Client: Where a protein surface mixes oily side chains, charged groups and exposed backbone, a binder has to cover the oily parts without leaving the polar ones unpaired. How does a nanobody manage that on this bacterial DUF4160 domain-containing protein?

The target is: MPKLFEYLGIIIMFYSNEHEPIHVHGKFQGMESKAELIIIDGKLVDILIKEVRGKRPLEPAKQKDFKEFVAAFSDQIIQRWIDYFVYHKSITCIHIEGRVKR

The starting nanobody is: QVQLVESGGGLVQAGGSLRLSCAASGFLDRFAFTGWYRQAPGKQRELVAAIIGGGIKSYADFVKGRFTISRGNAKNTVYLQMNSLSVEDTAVYYCATAKGLSAGADFIDYWGQGTQVTVSS

Computed backbone of the complex, before any changes:
């Protein structure tokens, strides 16, 4: 599955899914959490952090970093989800330097 | 098993408009993808417009704001409003649904039989 971003050591990437909302995984030092983008009437209304079966979740500080990034870059994540899954386009990983604004 | 039936195709002059409808047996919000494809003679089917996930709409680049996809949830119907039609839009238009998305091209679970759109100059 393609890597989307690298942010503060967290690798953000798609996984294959069936019957699930748009989501990305954040991986850091063997720990992993999932962010589900909750969209109602075509608008992002929430981001839910979920555990990944068989993986340790990101520690609180890294999970906060992960969620903040997903919120700040949600439009790009959604567009890249569409590009990859619907239009079958290649995805290039972007390395993000510095912290995103809250 | 889901059946999809398209309607609303026909002959139209360039610059004109058509509205396509797709009626689904048991079609509800349980599919991750509902969309319109088209196929011109001798060409591969290509995606025109889709509704994905919680109602995100997406359009192929060639649409350029001319078409609008919409859903009537209570009616199990999906529409494609096509404006400013040109001869390049001549094709058979197909409604399609998929239960989920994954990597690869072949995720459509159900296809309609298609409706012909012909644009004359």
């Amino acid at each position: 599955m393609p890597k989307l971003f690298e942010y503060l050591g967290i690798i953000i990437m798609f996984y294959s899914n069936e019957h699930e909302p748009i989501h990305v995984h954040g991986k850091f030092q063997g720990m992993e959490s999932k962010a589900e983008l909750i969209i109602i009437d075509g608008k992002l209304v929430d981001i839910l952090i979920k555990e990944v079966r068989g993986k340790r979740p990101l520690e609180p500080a890294k999970q906060k970093d992960f969620k903040e990034f997903v919120a700040a870059f949600s439009d790009q994540i959604i567009q890249r989800w569409i590009d990859y899954f619907v239009y079958h386009k290649s995805i290039t990983c972007i390395h993000i330097e510095g912290r995103v604004k809250r | 098993q889901v059946q999809l039936v398209e309607s609303g195709g026909g002959l139209v002059q360039a610059g004109g408009s058509l509205r396509l409808s797709c009626a689904a047996s048991g079609f509800l919000d349980r599919f991750a993808f509902t969309g319109w494809y088209r196929q011109a003679p001798g060409k591969q089917r290509e995606l025109v417009a889709a509704i994905i996930g919680g109602g995100i709409k997406s359009y192929a680049d060639f649409v350029k704001g001319r078409f609008t996809i919409s859903r009537g949830n209570a009616k199990n119907t999906v529409y494609l409003q096509m404006n400013s039609l040109s001869v390049e839009d001549t094709a058979v238009y197909y409604c399609a649904t998929a239960k989920g998305l994954s990597a690869g091209a072949d995720f459509i679970d159900y296809w309609g039989q298609g409706t012909q759109v012909t644009v004359s100059s």

Consultant: We can compare mutants to see. Every structure and effect on binding here comes from computation, not experiment. Numbering runs sequentially along each chain and follows no antibody scheme.

Client: What is the expected binding outcome of I56M+S58F, in the binder's CDR2?

Consultant: Probably diminished binding, so the start remains the best design so far. A branched side chain becomes flexible and a small hydroxyl gives way to an aromatic ring. Neither design can be placed reliably on the target, so contacts offer no explanation.

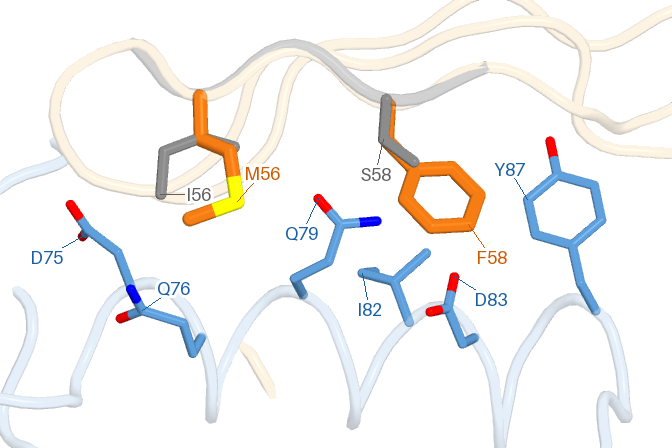
I56M+S58F, with the old binder overlaid on the new pose, old side chains in gray, new ones in orange, and target D75, Q76, Q79, I82, D83 and Y87 in blue. The close-ups each come from a single predicted structure, whose polar contacts are dashed; the text follows the consensus of the predictions, so the two can differ.

Client: Is the binder improved by G53I+A103P, in CDR2 and CDR3?

Consultant: It appears so in the prediction, and both replacements carry forward. The binder now has a credible pose, with P103 against target Y84 and F85, and I53 grazing target H19, E20 and I22. Both add nonpolar surface and may stiffen their loops, but neither can be credited alone.

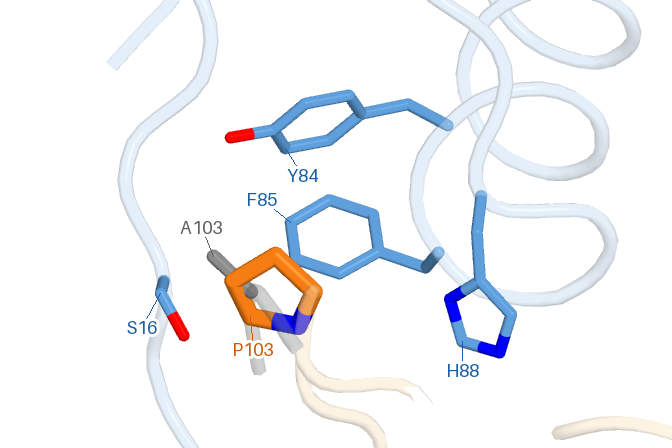
A103P with target S16, Y84, F85 and H88.

Client: Can G54W+Y59L, both in CDR2, out-bind the best design so far?

Consultant: No, it is predicted to fall short. Binder G54 makes backbone-to-backbone hydrogen bonds with target D41 and G42, and the backbone of binder Y59 bonds to target Y87. The mutant has no dependable pose, perhaps because tryptophan keeps the loops apart, though leucine may contribute.

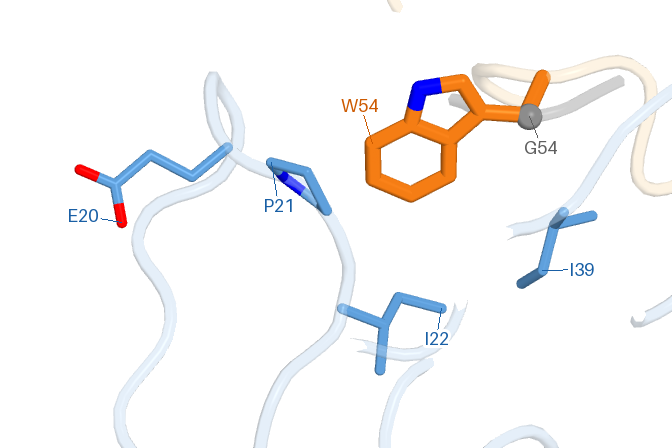
G54W with target E20, P21, I22 and I39.

Client: What should I expect from G54N+G104D, in CDR2 and CDR3?

Consultant: Probably much weaker binding. Two flexible binder glycines go: G54, paired with the target backbone, and G104, which only brushes target H88. The new side chains can form hydrogen bonds, yet no convincing pose emerges.

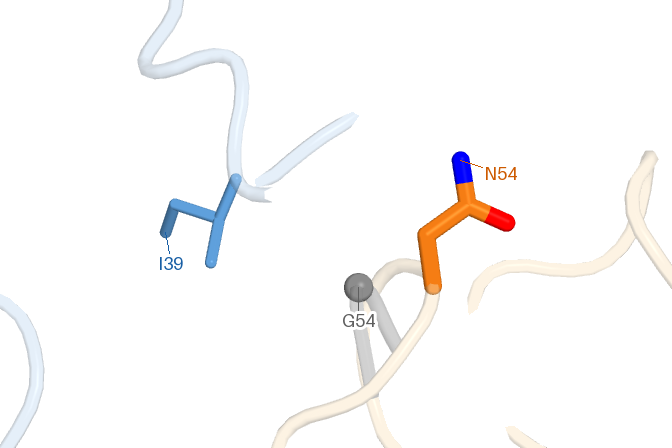
G54N with target I39.

Client: Is the binder improved by G54Y alone?

Consultant: It appears not; predicted binding worsens, and the pose becomes uncertain. This isolates position 54. Its bonds to target D41 and G42 may require a close approach or backbone angles that glycine allows and larger residues resist.

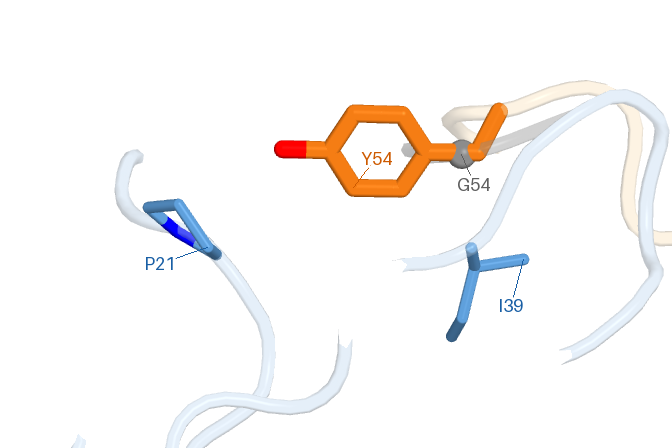
G54Y with target P21 and I39.

Client: Can Y59W, in CDR2, out-bind the best design so far?

Consultant: No, the prediction is roughly a tie, and Y59 stays. The hydrogen bond to target Y87 survives, plausibly because it uses the binder's backbone, which both residues share. Binder I53 also settles against target I22, without evident benefit.

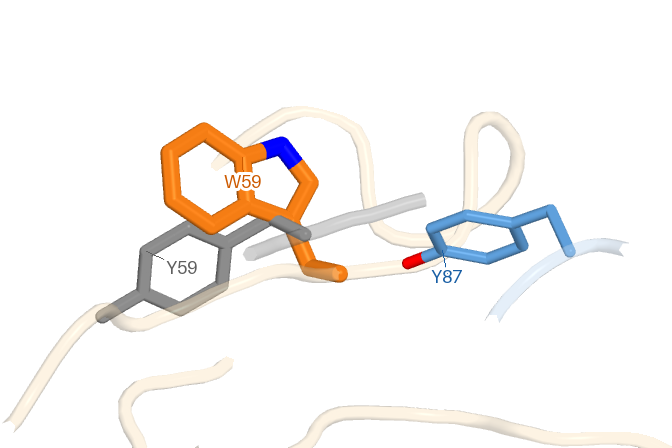
Y59W with target Y87.

Client: What is the expected outcome of G54Q+F107L?

Consultant: Probably greatly diminished binding. Glutamine replaces the glycine bonded to target D41 and G42, while leucine removes a CDR3 ring that rests on target H88. No reliable pose remains. That fits a need for glycine at 54, though the two effects cannot be separated.

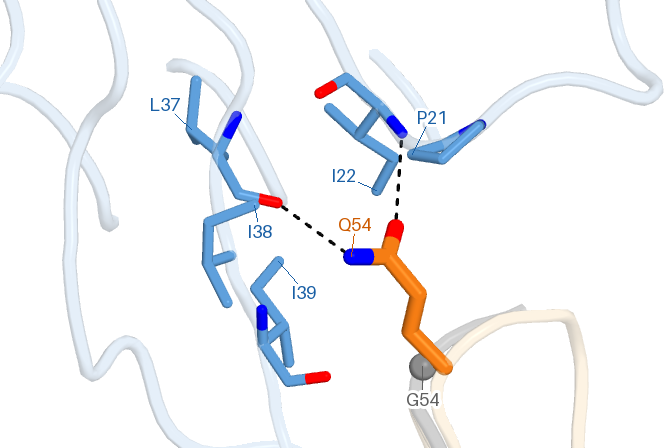
G54Q with target P21, I22, L37, I38 and I39.

Client: Does S58Y, in CDR2, improve the binder?

Consultant: It appears not; modelled binding worsens. Binder S58 hydrogen-bonds to target Y87, whereas the mutant's placement is unclear. Tyrosine also has a hydroxyl, but holds it at the far end of a ring that is probably too large here.

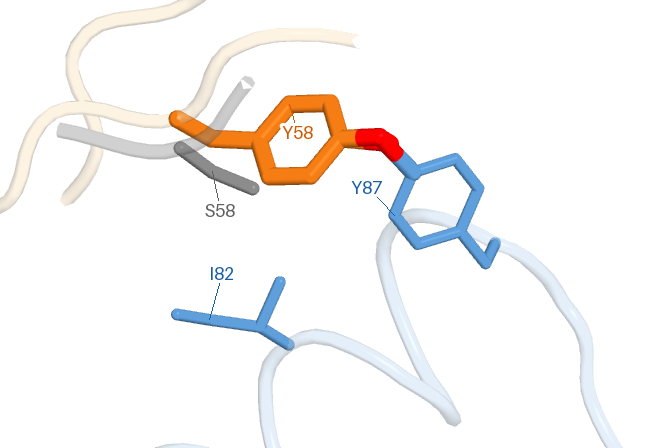
S58Y with target I82 and Y87.

Client: Can P103A+G104N, in CDR3, out-bind the best design so far?

Consultant: Yes, it is predicted to, and both are kept. Where proline lies against target Y84 and F85, the restored alanine meets V86 and Y87 and forms a backbone-to-backbone hydrogen bond with V86. Alanine has the backbone NH that proline lacks, which may allow this arrangement. Binder N104 makes no lasting contact, whereas glycine brushes target H88.

Elsewhere, binder L101 gains contact with target E18 and binder S102 bonds to target H88, while the binder gives up its Y59 bond to Y87 and its F107 contact with H88. Either replacement could drive this rearrangement.

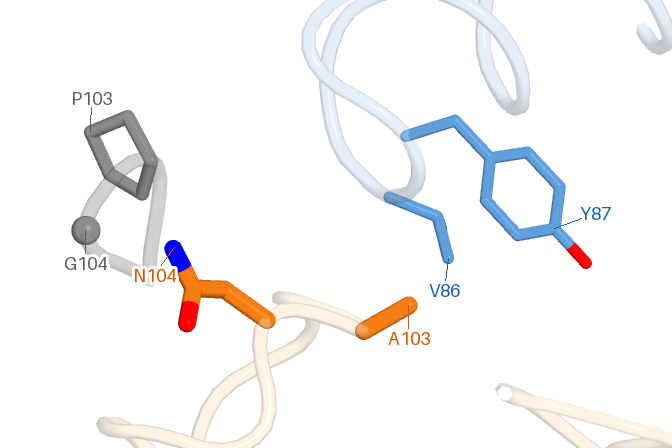
P103A+G104N with target V86 and Y87, the old binder overlaid on the new pose.

Client: What is the likely effect of I53W+Y59I, in CDR2?

Consultant: Probably diminished binding. Binder I53 now sits against target W81, and tryptophan leans on target H19 instead. Position 59 loses its faint contact with target Y87, although binder I56 gains one with target I82. Leaving W81 for a more polar partner may be the cost, but neither replacement is tested alone.

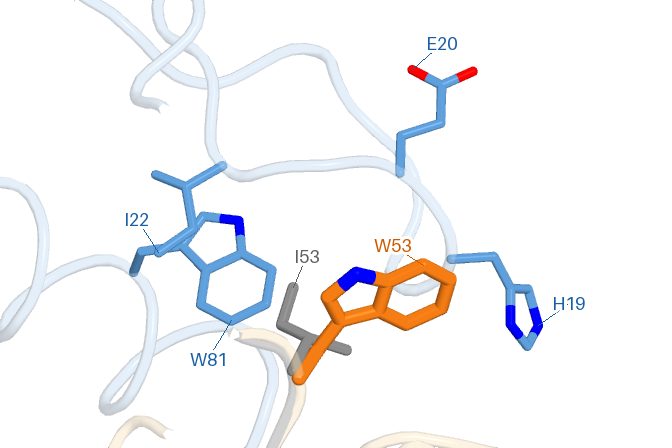
I53W with target H19, E20, I22 and W81.

Client: Is the binder improved by S102H, in CDR3?

Consultant: It appears not; computed binding worsens. Serine hydrogen-bonds to target H88, and histidine both bonds to it and packs against it. The contacts therefore don't explain the loss, and an added contact is no guarantee of a gain.

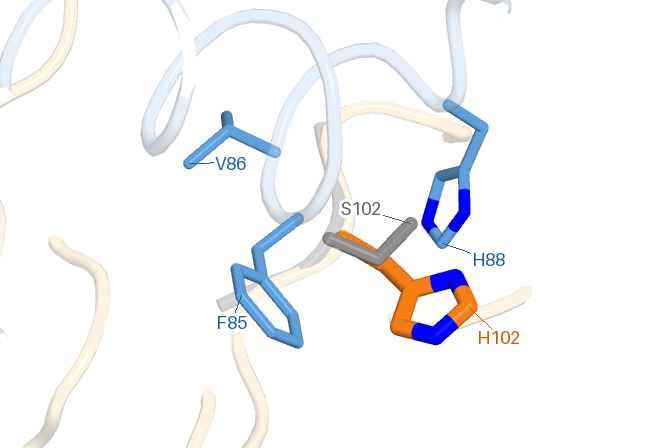
S102H with target F85, V86 and H88.

Client: Can G55R, in CDR2, out-bind the best design so far?

Consultant: No, it is expected to fall far short. Binder G55 only skims target D41 and G42. Arginine could in principle pair with the aspartate, but the mutant has no trustworthy pose. This glycine may matter for the shape of the turn that presents G54.

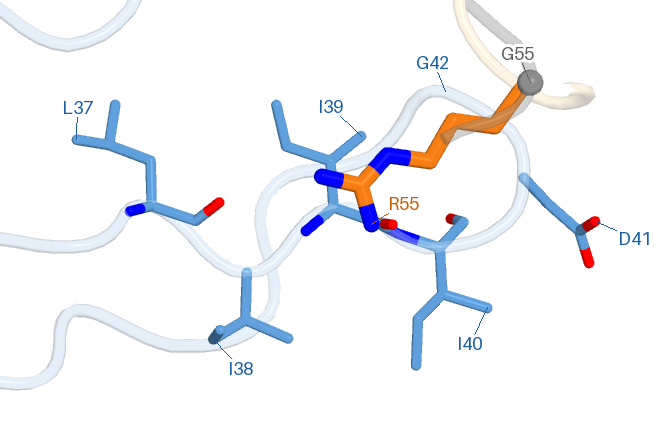
G55R overlaid on the earlier design's pose, with target L37, I38, I39, I40, D41 and G42.

Client: What is the expected outcome of A103P+A105R, in CDR3?

Consultant: Probably weaker binding. Proline returns to target Y84 and F85, and its backbone bonds to target H88. Alanine's bond with target V86 disappears, as does that of binder S102 with H88. Binder Y59 and A60 gain backbone bonds to target Y87, and binder F107 regains H88, apparently without compensating. Position 105 has no stable contact either way, which points toward proline without clearing arginine.

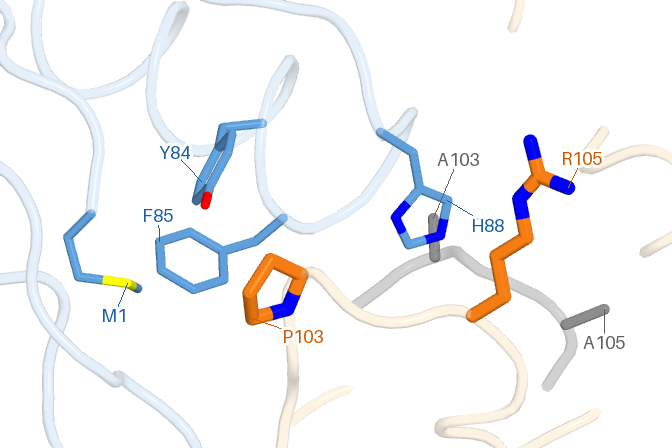
A103P+A105R with target M1, Y84, F85 and H88, the old binder overlaid on the new pose.

Client: Does F33V+A103S, in CDR1 and CDR3, improve the binder?

Consultant: It appears not; predicted binding worsens sharply. Binder F33 lightly touches target V86, and binder A103 nestles against V86 and Y87, but the mutant cannot be placed with confidence. Valine may remove support for the binder's loops, or serine's hydroxyl may suit that nonpolar contact poorly.

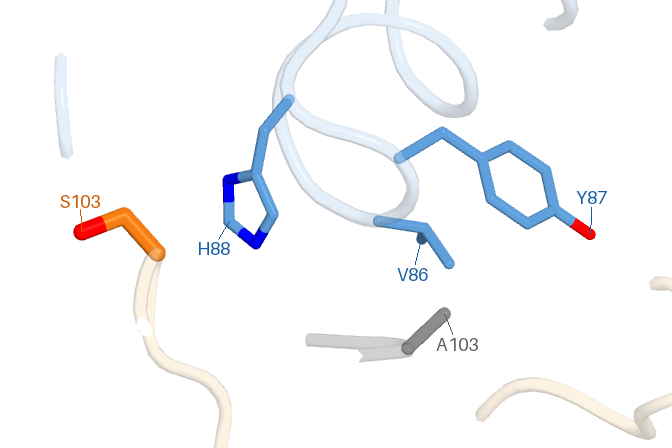
A103S overlaid on the earlier design's pose, with target V86, Y87 and H88.

Client: Can F33W+I53V out-bind the best design so far?

Consultant: No, it falls short in the prediction. Binder W33 loses phenylalanine's light contact with target V86, while binder V53 keeps target W81 and adds I22. These modest shifts don't reveal which replacement is responsible.

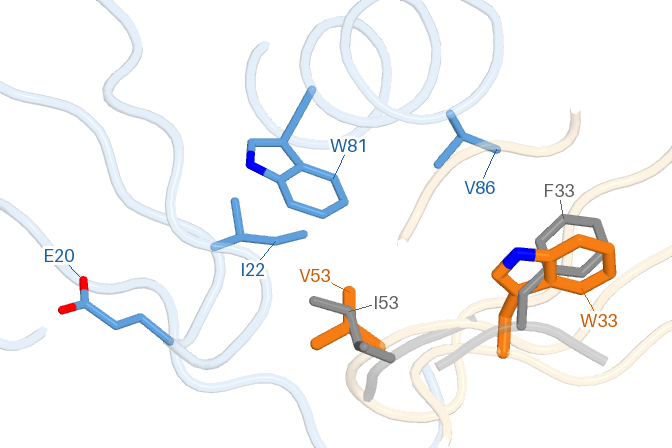
F33W+I53V with target E20, I22, W81 and V86.

Client: What should I expect from F33L+A103P?

Consultant: Probably far weaker binding. Both replaced residues touch target V86, and no dependable pose survives. Proline cannot donate a backbone hydrogen bond, but other mutants with P103 do hold a pose, so losing the ring at 33 may add to the damage.

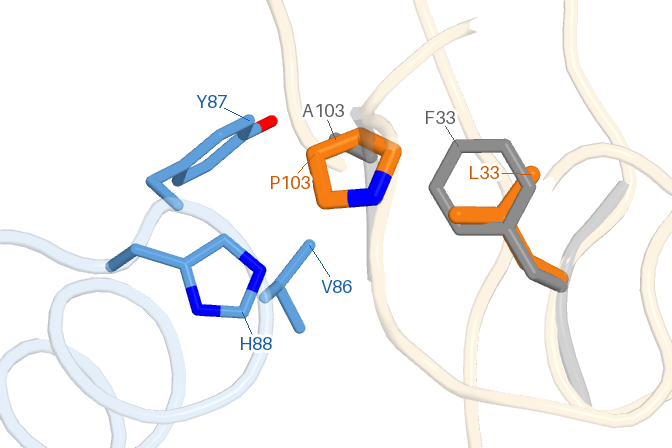
F33L+A103P overlaid on the earlier design's pose, with target V86, Y87 and H88.

Client: Is the binder improved by L101A, in CDR3?

Consultant: It appears so; predicted binding strengthens, and alanine carries forward. Both residues lie against target E18 and W81, so the partners alone don't explain the gain. Perhaps a methyl group fits with less crowding, or shields less of the charged glutamate from water.

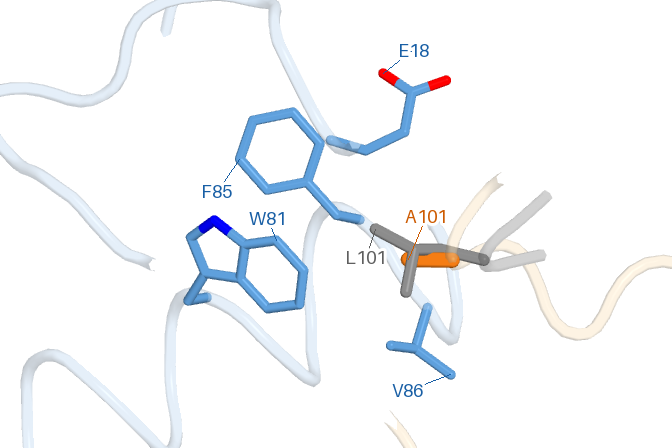
L101A with target E18, W81, F85 and V86.

Client: Can S58T, in CDR2, out-bind the best design so far?

Consultant: Yes, the prediction says it can, and it is kept. Threonine preserves serine's hydrogen bond to target Y87. Its extra methyl may steady the hydroxyl or fill a little space, without the bulk of tyrosine or phenylalanine.

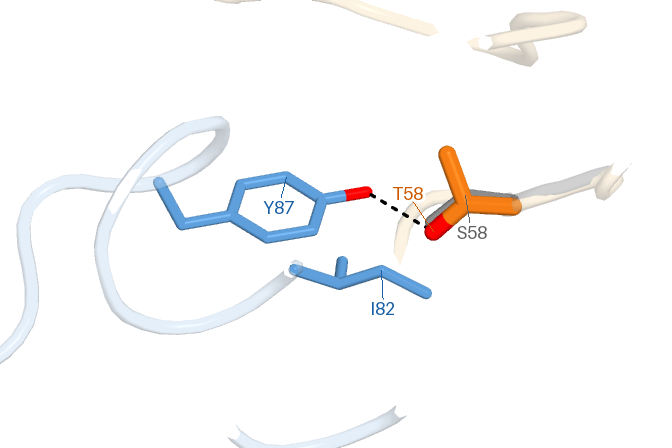
S58T with target I82 and Y87.

Client: What is the expected outcome of G100N+A103V, in CDR3?

Consultant: Probably greatly diminished binding. Where glycine merely grazes target E18 and H19, asparagine rests on E18 and bonds to the H19 backbone. Valine, however, shifts to target Y84 and F85, losing alanine's backbone bond with V86.

Binder F33 gains packing with target V86, and binder T58 with target I82 and Y87. Meanwhile binder I52, I53 and S102 lose their respective holds on target V86, W81 and H88. The rearrangement seems to cost more than it brings, and either replacement could cause it.

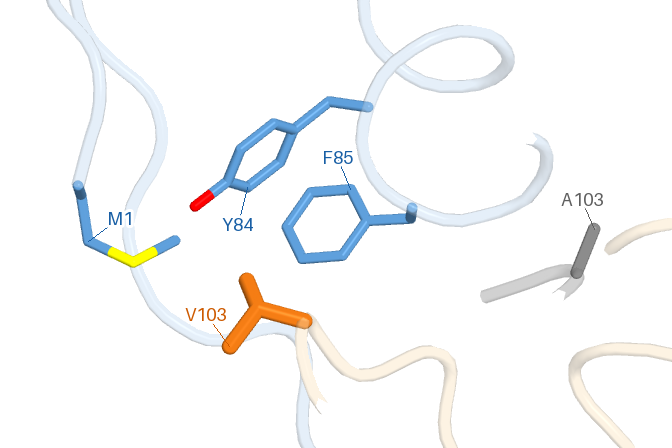
A103V with target M1, Y84 and F85, the old binder overlaid on the new pose.

Client: Which design comes out best overall?

Consultant: The one carrying G53I+S58T+L101A+G104N, with position 103 back at its original alanine. It is predicted to bind far better than the start, with moderate confidence in the modelled interface.

Its sequence is: QVQLVESGGGLVQAGGSLRLSCAASGFLDRFAFTGWYRQAPGKQRELVAAIIIGGIKTYADFVKGRFTISRGNAKNTVYLQMNSLSVEDTAVYYCATAKGASANADFIDYWGQGTQVTVSS

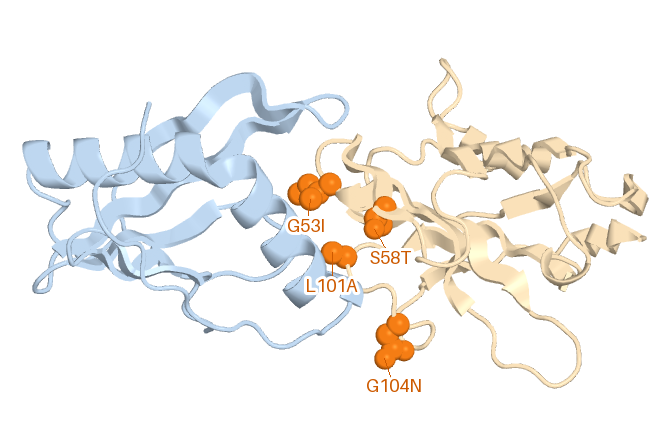
The whole final complex, with the target in pale blue, the binder in pale orange and side chains that differ from the start as orange spheres.

Client: So what does this target want from a binder?

Consultant: The predictions favor compact hydrophobic contacts around close backbone pairing. In CDR2, I52 covers target I82 and V86, I53 meets target E20, I22 and W81, and I56 meets target I39. Glycine is preferred at 54, which bonds to target D41 and G42, and at neighboring 55. Position 58 suits a small hydroxyl side chain, with threonine the best tried, bonding to target Y87, which also touches the binder's framework L47.

In CDR3, they favor small residues: alanine at 101 against target E18 and W81, serine at 102 bonded to target H88, and alanine at 103 paired with the backbone of target V86. The backbone of binder K99 adds a bond to target H19.

They argue against replacing either of those glycines or putting bulk at 58, 101 or 102. Keeping F33 and A103 also looks prudent, although that evidence comes only from paired replacements.